Side-chain substitutions in a minibinder against a bacterial peptidase

The starting design is a helical minibinder of 94 residues, modelled against a bacterial peptidase.

Target sequence: MIVKIKHAGLRRFWETEQTKGLNPVWIEKFRRILFALDLAANPTDMDFPGFRLHALKRELAGFYAVDVSGNWRIIFRFEEGNTTDIDLIDYH

Starting binder sequence: MNLSKEEAKEILREIFRELIKKLAKADPSEDKLKLLEEAVKENGLSLEEYIEIATYNVSGRVDIIKEVAEEEGRPDLANSVVRAALEALRKVAQ

Predicted starting complex, target first:
């Protein structure tokens, strides 16, 4: 279950279905990623074709990332079988 | 597909209800994705149309699964429905 979304635009989209603040080209991908994050209980549940799921390191240790487009990622972590601290970042 | 939020929720509830009934009768080794595909087809939808409905309304989908499982007296099957839903998304994403 999704517990917390840090990114304001993604949180608004999740709560109200409004797309303000989001790239319209990515909306369909966001729907699929958020649907998966809501159902996922562990990192392997996020292993989808084209997501390129991987663990992050250093200052983001404990986070996982999936691809959105280019360098843009949705990052998240698991807490008690729930997904939390969901964010959209430009990761280099 | 042009559905209201309430129409989409009701379609999902019916699909999940049929899936729970199938799971309750199935051998534990039965392919859960296959049973979901059957329930989707019985509701007049393609798997792609199901994913569009399920992902279009971004709120409350896990809650719907839990609610329907409780209504059917089988809260123990909620996780099996979640597993089938993840596999359906994975199949469509290929």
């Amino acid at each position: 279950m999704i517990v917390k979304i840090k990114h304001a635009g993604l949180r608004r989209f999740w709560e109200t279905e409004q797309t303000k603040g989001l790239n319209p080209v990515w909306i369909e991908k966001f729907r699929r990623i958020l649907f998966a994050l809501d159902l996922a209980a562990n990192p392997t549940d996020m292993d989808f074709p084209g997501f390129r799921l991987h663990a992050l390191k250093r200052e983001l240790a404990g986070f996982y990332a999936v691809d959105v487009s280019g360098n843009w990622r949705i990052i998240f972590r698991f807490e008690e079988g729930n997904t939390t601290d969901i964010d959209l970042i430009d990761y280099h | 597909m042009n559905l209201s939020k309430e129409e989409a929720k009701e379609i999902l509830r019916e699909i999940f209800r049929e899936l729970i009934k199938k799971l309750a009768k199935a051998d534990p080794s039965e392919d859960k994705l296959k049973l979901l595909e059957e329930a989707v087809k019985e509701n007049g939808l393609s798997l792609e149309e199901y994913i569009e409905i399920a992902t279009y309304n971004v709120s409350g989908r896990v809650d719907i699964i839990k609610e329907v499982a409780e209504e059917e007296g089988r809260p123990d099957l909620a996780n099996s429905v979640v597993r089938a839903a993840l596999e359906a998304l994975r199949k469509v994403a290929q």

Binder helix 3 lies against target Arg31 and Phe35, while the following loop and helix 4 reach target Trp14, Asp38 and Leu39. Helix 5 covers a nonpolar patch formed by target Phe35, Ala36, Leu39 and Phe48, bordered by Arg32, Asp45 and Asp47. All structures and effects described here are computed, and none is confirmed by experiment. Each variant is compared with the parent sequence, the best design up to that point.

1. Tyr50Ile/Leu89Arg replaces a helix 3 tyrosine that grazes target Phe35 and a helix 5 leucine seated among target Arg32, Phe35, Ala36 and Phe48. Predicted binding trails that of the parent sequence by far. The variant cannot be placed reliably; charge in a nonpolar site is a plausible cause, but the two substitutions are not separated.

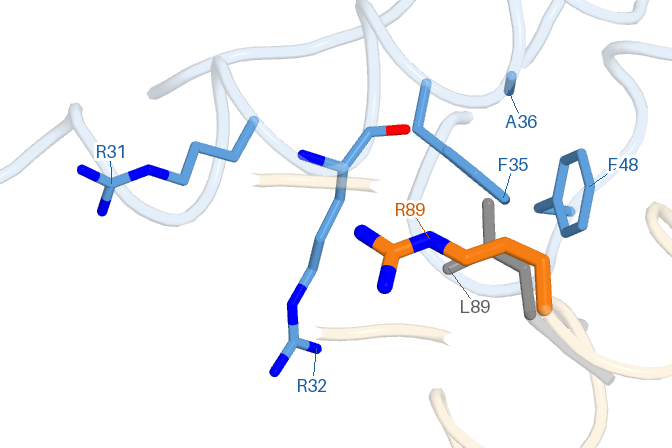
Leu89Arg, with the old side chain gray, the new one orange, and target Arg31, Arg32, Phe35, Ala36 and Phe48 blue. The close-ups each come from a single predicted structure, whose polar contacts are dashed; the discussion ignores those that don't recur across predictions.

2. Leu89Lys changes the same leucine alone. The computed result is a large decrease in binding. Again no dependable pose emerges, probably because lysine would have to shed water to sit between aromatic rings, close to the like charge of target Arg32.

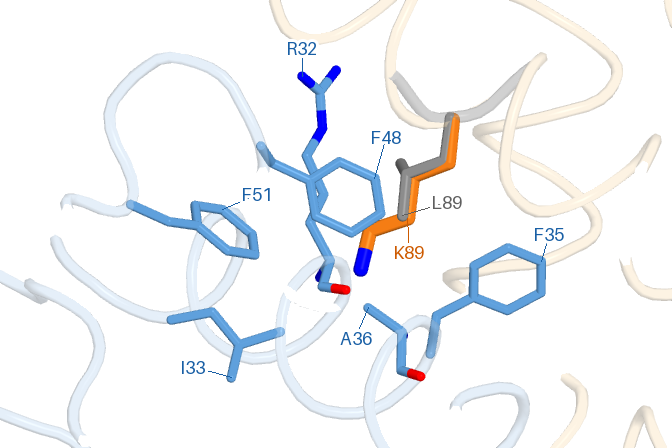
Leu89Lys, laid onto the earlier pose, with target Arg32, Phe35, Ala36 and Phe48.

3. Arg61Ala/Ala85Phe alters a helix 4 arginine resting on target Trp14 and a helix 5 alanine just within reach of target Phe35 and Leu39. The pair is predicted to weaken binding greatly. Both new residues meet target Phe35, Phe85 also meets Leu39, and the Ala61 backbone hydrogen-bonds to Asp38, while binder Leu89 leaves target Arg32. The added ring may crowd the interface, though either substitution could be responsible.

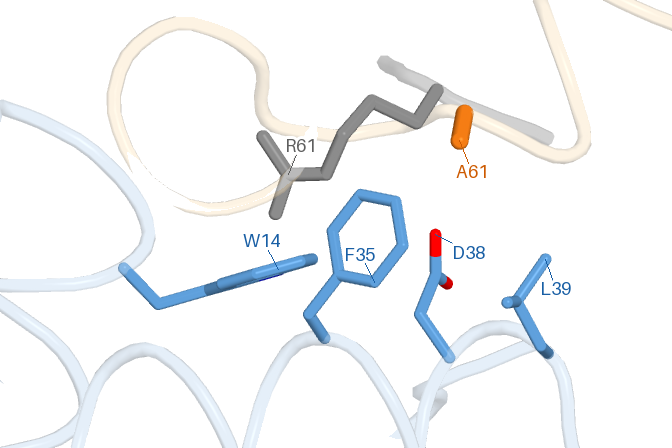
Arg61Ala with target Trp14, Phe35, Asp38 and Leu39.

4. Leu86Ile moves the branch point of a helix 5 side chain touching target Leu39 and Asp45. Modelled binding resembles that of the parent sequence, which is retained. Isoleucine keeps both contacts, suggesting that a similar nonpolar volume suffices.

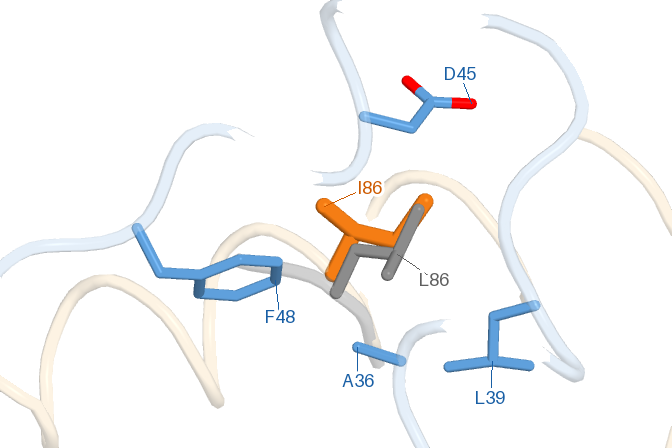
Leu86Ile with target Ala36, Leu39, Asp45 and Phe48.

5. Tyr50Lys/Leu86Arg puts positive charges in place of the tyrosine near target Phe35 and the leucine on target Leu39 and Asp45. The prediction is a large decrease in binding. No reliable pose is available to explain it, although burying arginine against Leu39 may cost more than the nearby aspartate repays.

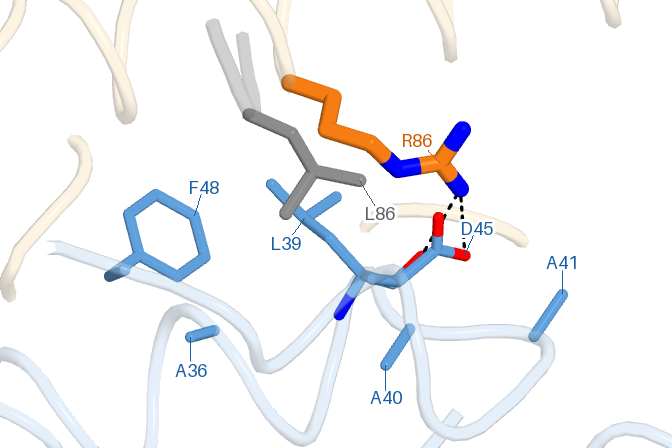
Leu86Arg with target Ala36, Leu39, Asp45 and Phe48.

6. Ala85Leu/Arg90Leu changes the alanine near target Phe35 and Leu39, and a helix 5 arginine that lies on target Phe48 and hydrogen-bonds to the backbone of Asp45 and Asp47. Together they are expected to weaken binding sharply. The pose shifts, with Leu85 on target Leu39 and Leu90 keeping only Phe48. Lost hydrogen bonds, extra bulk at position 85, or both may be the cause.

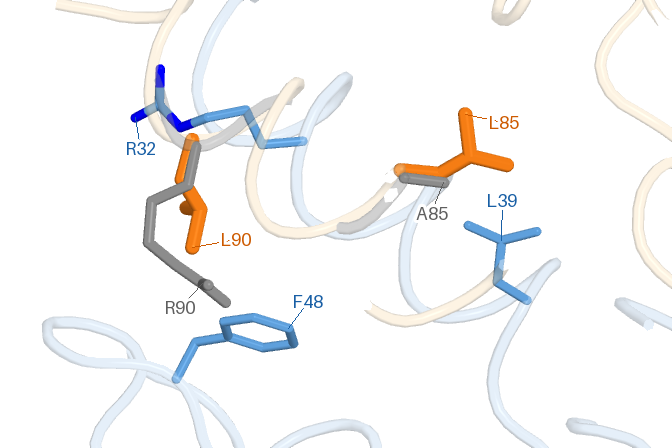
Ala85Leu/Arg90Leu with target Arg32, Leu39 and Phe48, the old binder laid onto the new pose.

7. Arg83Phe removes a helix 5 salt bridge to target Asp45. Predicted binding far surpasses that of the parent sequence, and the substitution is carried forward. Phe83 itself has no stable target contact, but binder Leu86 gains target Phe48, Val62 gains target Met1, and the Arg61 backbone bonds to target Asp38. The benefit appears indirect, perhaps a better seating of the neighbouring residues.

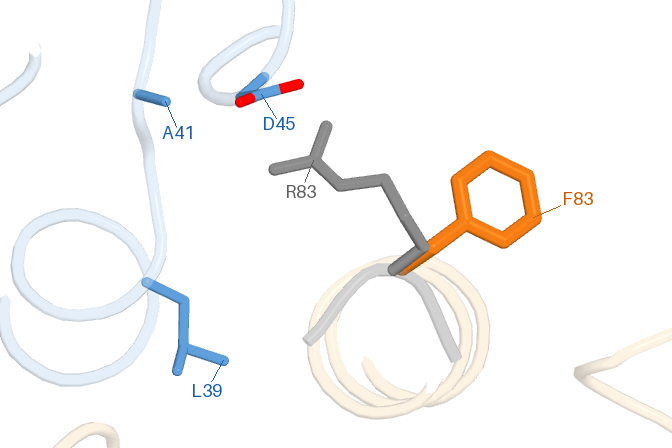
Arg83Phe with target Leu39, Ala41 and Asp45.

8. Tyr56Thr/Ala93Met replaces a helix 3 tyrosine whose backbone bonds to target Arg31 and an alanine at the end of helix 5 that scarcely reaches target Arg32 and Pro49. Computed binding increases, and both substitutions join the parent sequence. Thr56 rests against target Arg31, Met93 spreads over target Arg32, Phe48, Pro49 and Phe51, and binder Arg90 regains a bond to the Asp45 backbone. Flexible, nonpolar methionine plausibly fills vacant space, although its share of the gain is not isolated.

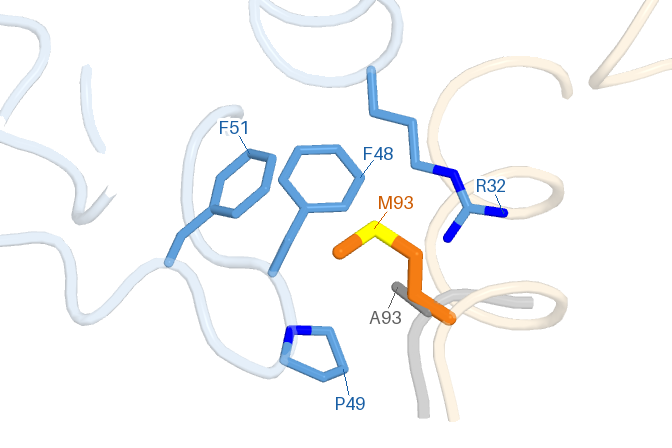
Ala93Met with target Arg32, Phe48, Pro49 and Phe51.

9. Val82Ala trims a helix 5 side chain in contact with target Leu39. It is predicted to leave binding about unchanged and is not adopted. Alanine still reaches Leu39, so the extra methyl groups of valine seem to contribute little.

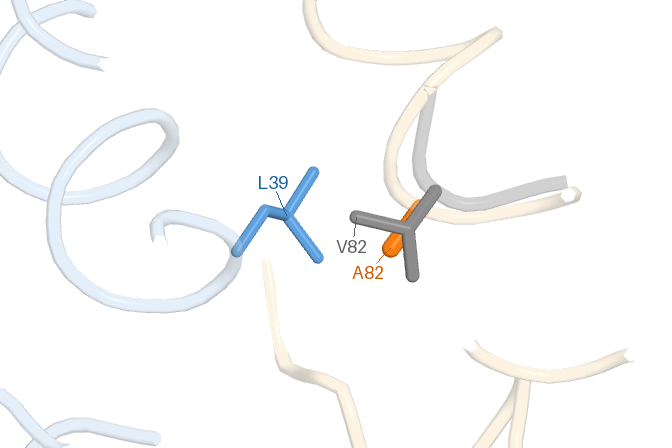
Val82Ala with target Leu39.

10. Ala54Gly deletes a helix 3 methyl group lying against target Phe35. Modelled binding falls behind that of the parent sequence. Glycine only skims the ring, and new contacts elsewhere, including binder Ile51 on Phe35, apparently fail to compensate. Looser packing and the low helix propensity of glycine are both likely costs.

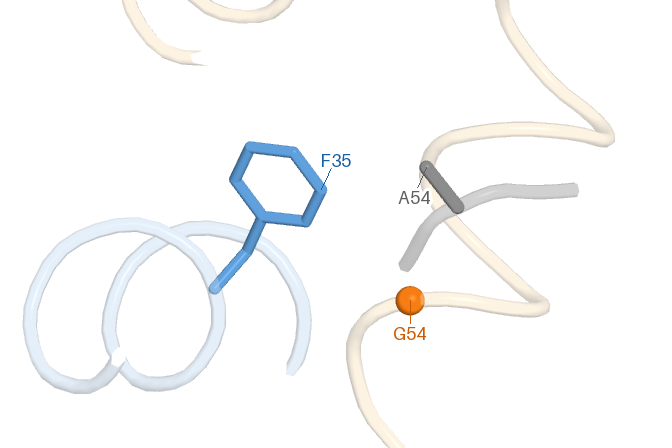
Ala54Gly with target Phe35.

11. Val62Lys replaces a helix 4 valine that touches target Met1, Asp38 and Leu39 and makes a backbone hydrogen bond to Asp38. Essentially no change in binding is computed, and valine stays. Lysine preserves the hydrogen bond and the Leu39 contact, perhaps using its hydrocarbon stem while its charge remains in water.

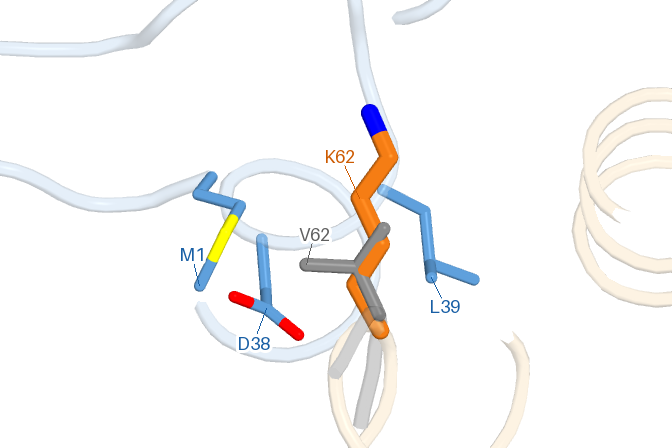
Val62Lys with target Met1, Asp38 and Leu39.

12. Val62Lys/Leu89Phe combines that lysine with an aromatic replacement for the leucine on target Arg32, Phe35 and Phe48. The pair is predicted to weaken binding. Phe89 adds target Phe51, but binder Met93 loses Phe48, Thr55 loses Arg31, and Arg90 loses its bond to Asp45. Since the lysine alone is tolerated, the ring is the likelier cause.

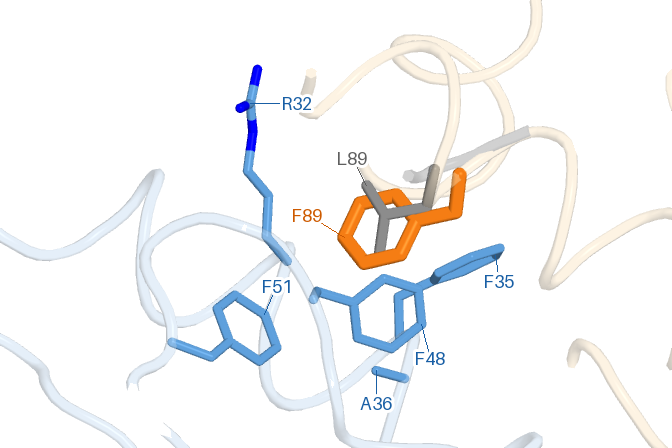
Leu89Phe with target Arg32, Phe35, Ala36, Phe48 and Phe51.

13. Leu89Phe alone enlarges the side chain between target Arg32, Phe35 and Phe48. Predicted binding falls far short of that of the parent sequence. The ring also reaches target Ala36 and Phe51, yet binder Thr55 again loses Arg31 and Arg90 its bond to Asp45. An oversized residue may touch more of the target while displacing its neighbours.

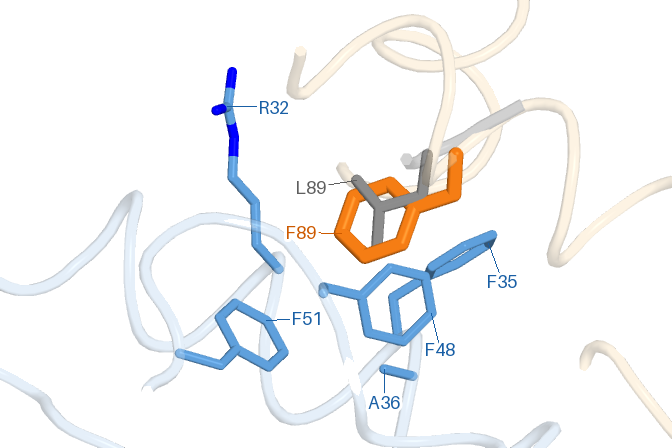
Leu89Phe among target Arg32, Phe35, Ala36, Phe48 and Phe51.

14. Val82Ala/Leu89Phe shrinks the valine on target Leu39 while enlarging the same leucine. The calculated change is a large decrease in binding. Ala82 now hardly reaches Leu39, and Phe89 adds target Ala36. Removing volume two helical turns away evidently does not make room for the ring.

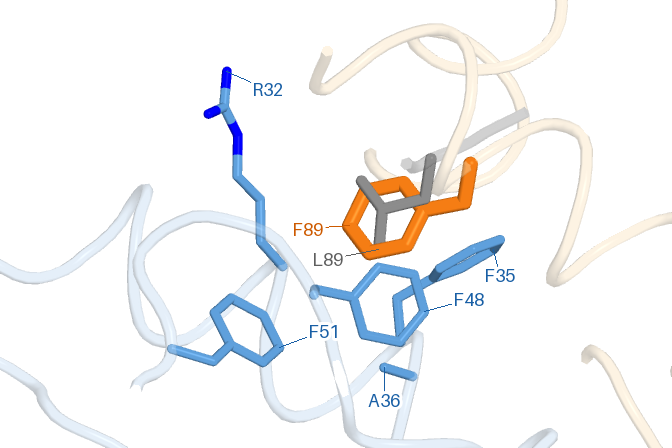
Leu89Phe beside target Arg32, Phe35, Ala36, Phe48 and Phe51.

15. Arg61Val replaces a helix 4 arginine that, in the current parent sequence, only brushes target Asp38. It is expected to leave binding much the same and is not kept. Valine meets target Phe35, while binder Val62 loses its backbone bond to Asp38, possibly an even trade.

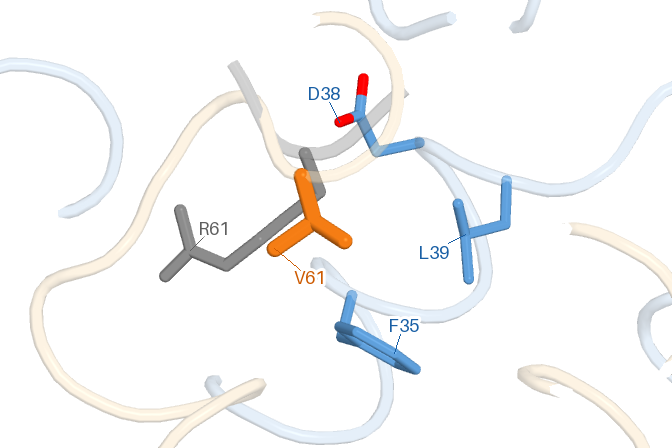
Arg61Val with target Phe35, Asp38 and Leu39.

16. Ala54Met lengthens the helix 3 side chain facing target Phe35. Modelled binding trails that of the parent sequence by a wide margin. Methionine finds no additional partner, and binder Val62 loses its backbone bond to target Asp38. Taken with the glycine variant, this suggests a gap sized for a methyl group.

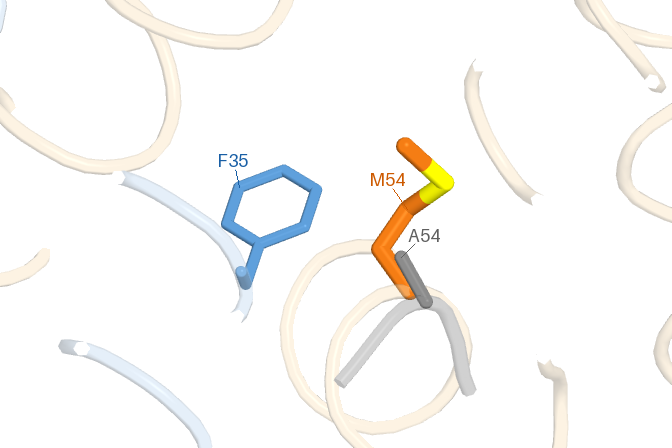
Ala54Met with target Phe35.

17. Leu86Tyr replaces the helix 5 leucine now surrounded by target Ala36, Leu39, Asp45 and Phe48. Computed binding decreases steeply. Tyrosine keeps those neighbours and hydrogen-bonds to the target backbone at Ala36, Leu39 and Ala40, but binder Val62 and Arg90 lose their bonds to Asp38 and Asp45, respectively. Accommodating the ring and desolvating its hydroxyl probably cost more than the new bonds return.

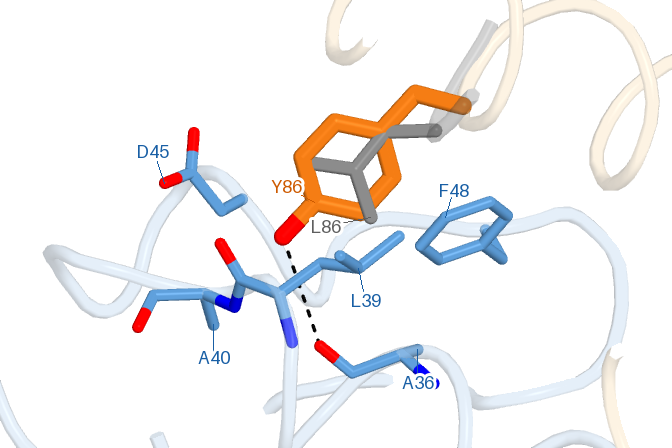
Leu86Tyr with target Ala36, Leu39, Ala40, Asp45 and Phe48.

18. Arg61Val/Leu89Phe changes the arginine near target Asp38 and the leucine on target Arg32, Phe35 and Phe48. The combination is predicted to weaken binding. Val61 meets target Phe35 and makes a backbone bond to Asp38, and Phe89 adds Ala36, but binder Thr55 and Arg90 again lose Arg31 and Asp45. The decline is smaller than with Leu89Phe alone, so valine may partly offset the ring.

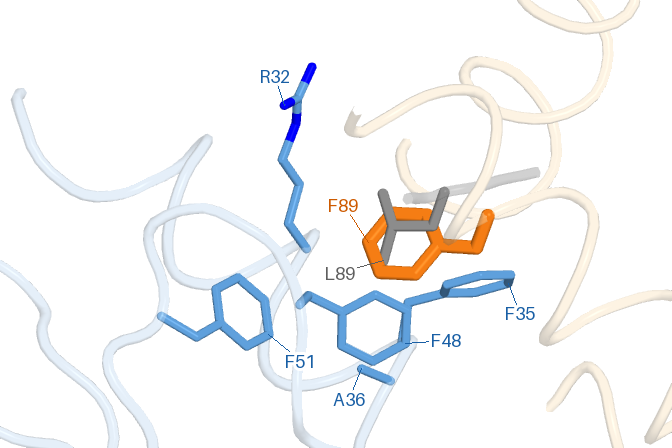
Leu89Phe against target Arg32, Phe35, Ala36, Phe48 and Phe51.

The best design overall is variant 8, which carries Tyr56Thr/Arg83Phe/Ala93Met and is predicted to bind far better than the starting design, through a confidently modelled interface.

Final binder sequence: MNLSKEEAKEILREIFRELIKKLAKADPSEDKLKLLEEAVKENGLSLEEYIEIATTNVSGRVDIIKEVAEEEGRPDLANSVVFAALEALRKVMQ

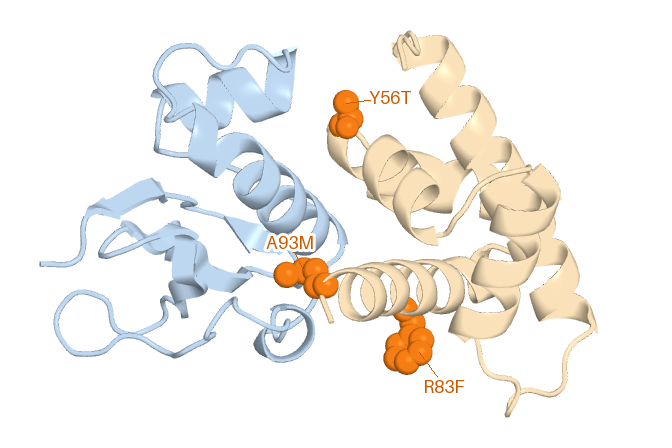
The final complex, with the target pale blue, the binder pale orange, and the side chains of Tyr56Thr/Arg83Phe/Ala93Met as orange spheres.

The predictions favor a binder that covers target Phe35, Leu39 and Phe48 with closely sized aliphatic side chains: alanine at binder position 54, leucine at 89, and leucine at 86, where isoleucine does as well in the starting design. Beside this core they favor keeping Arg90, which bonds to the target backbone at Asp45 and Asp47, and introducing Thr56 together with Met93, which extends coverage to target Pro49 and Phe51. Phenylalanine is preferred to arginine at binder position 83 despite the lost salt bridge, while positions 61, 62 and 82 individually tolerate valine, lysine and alanine.

The predictions disfavor positive charge or an aromatic ring at binder position 89, tyrosine at 86, and glycine or methionine at 54. Arginine at 86, bulk at 85 and loss of Arg90 are also suspect, though seen only in paired substitutions. On this surface, a side chain that fits the available space appears to serve better than a larger one that makes more contacts.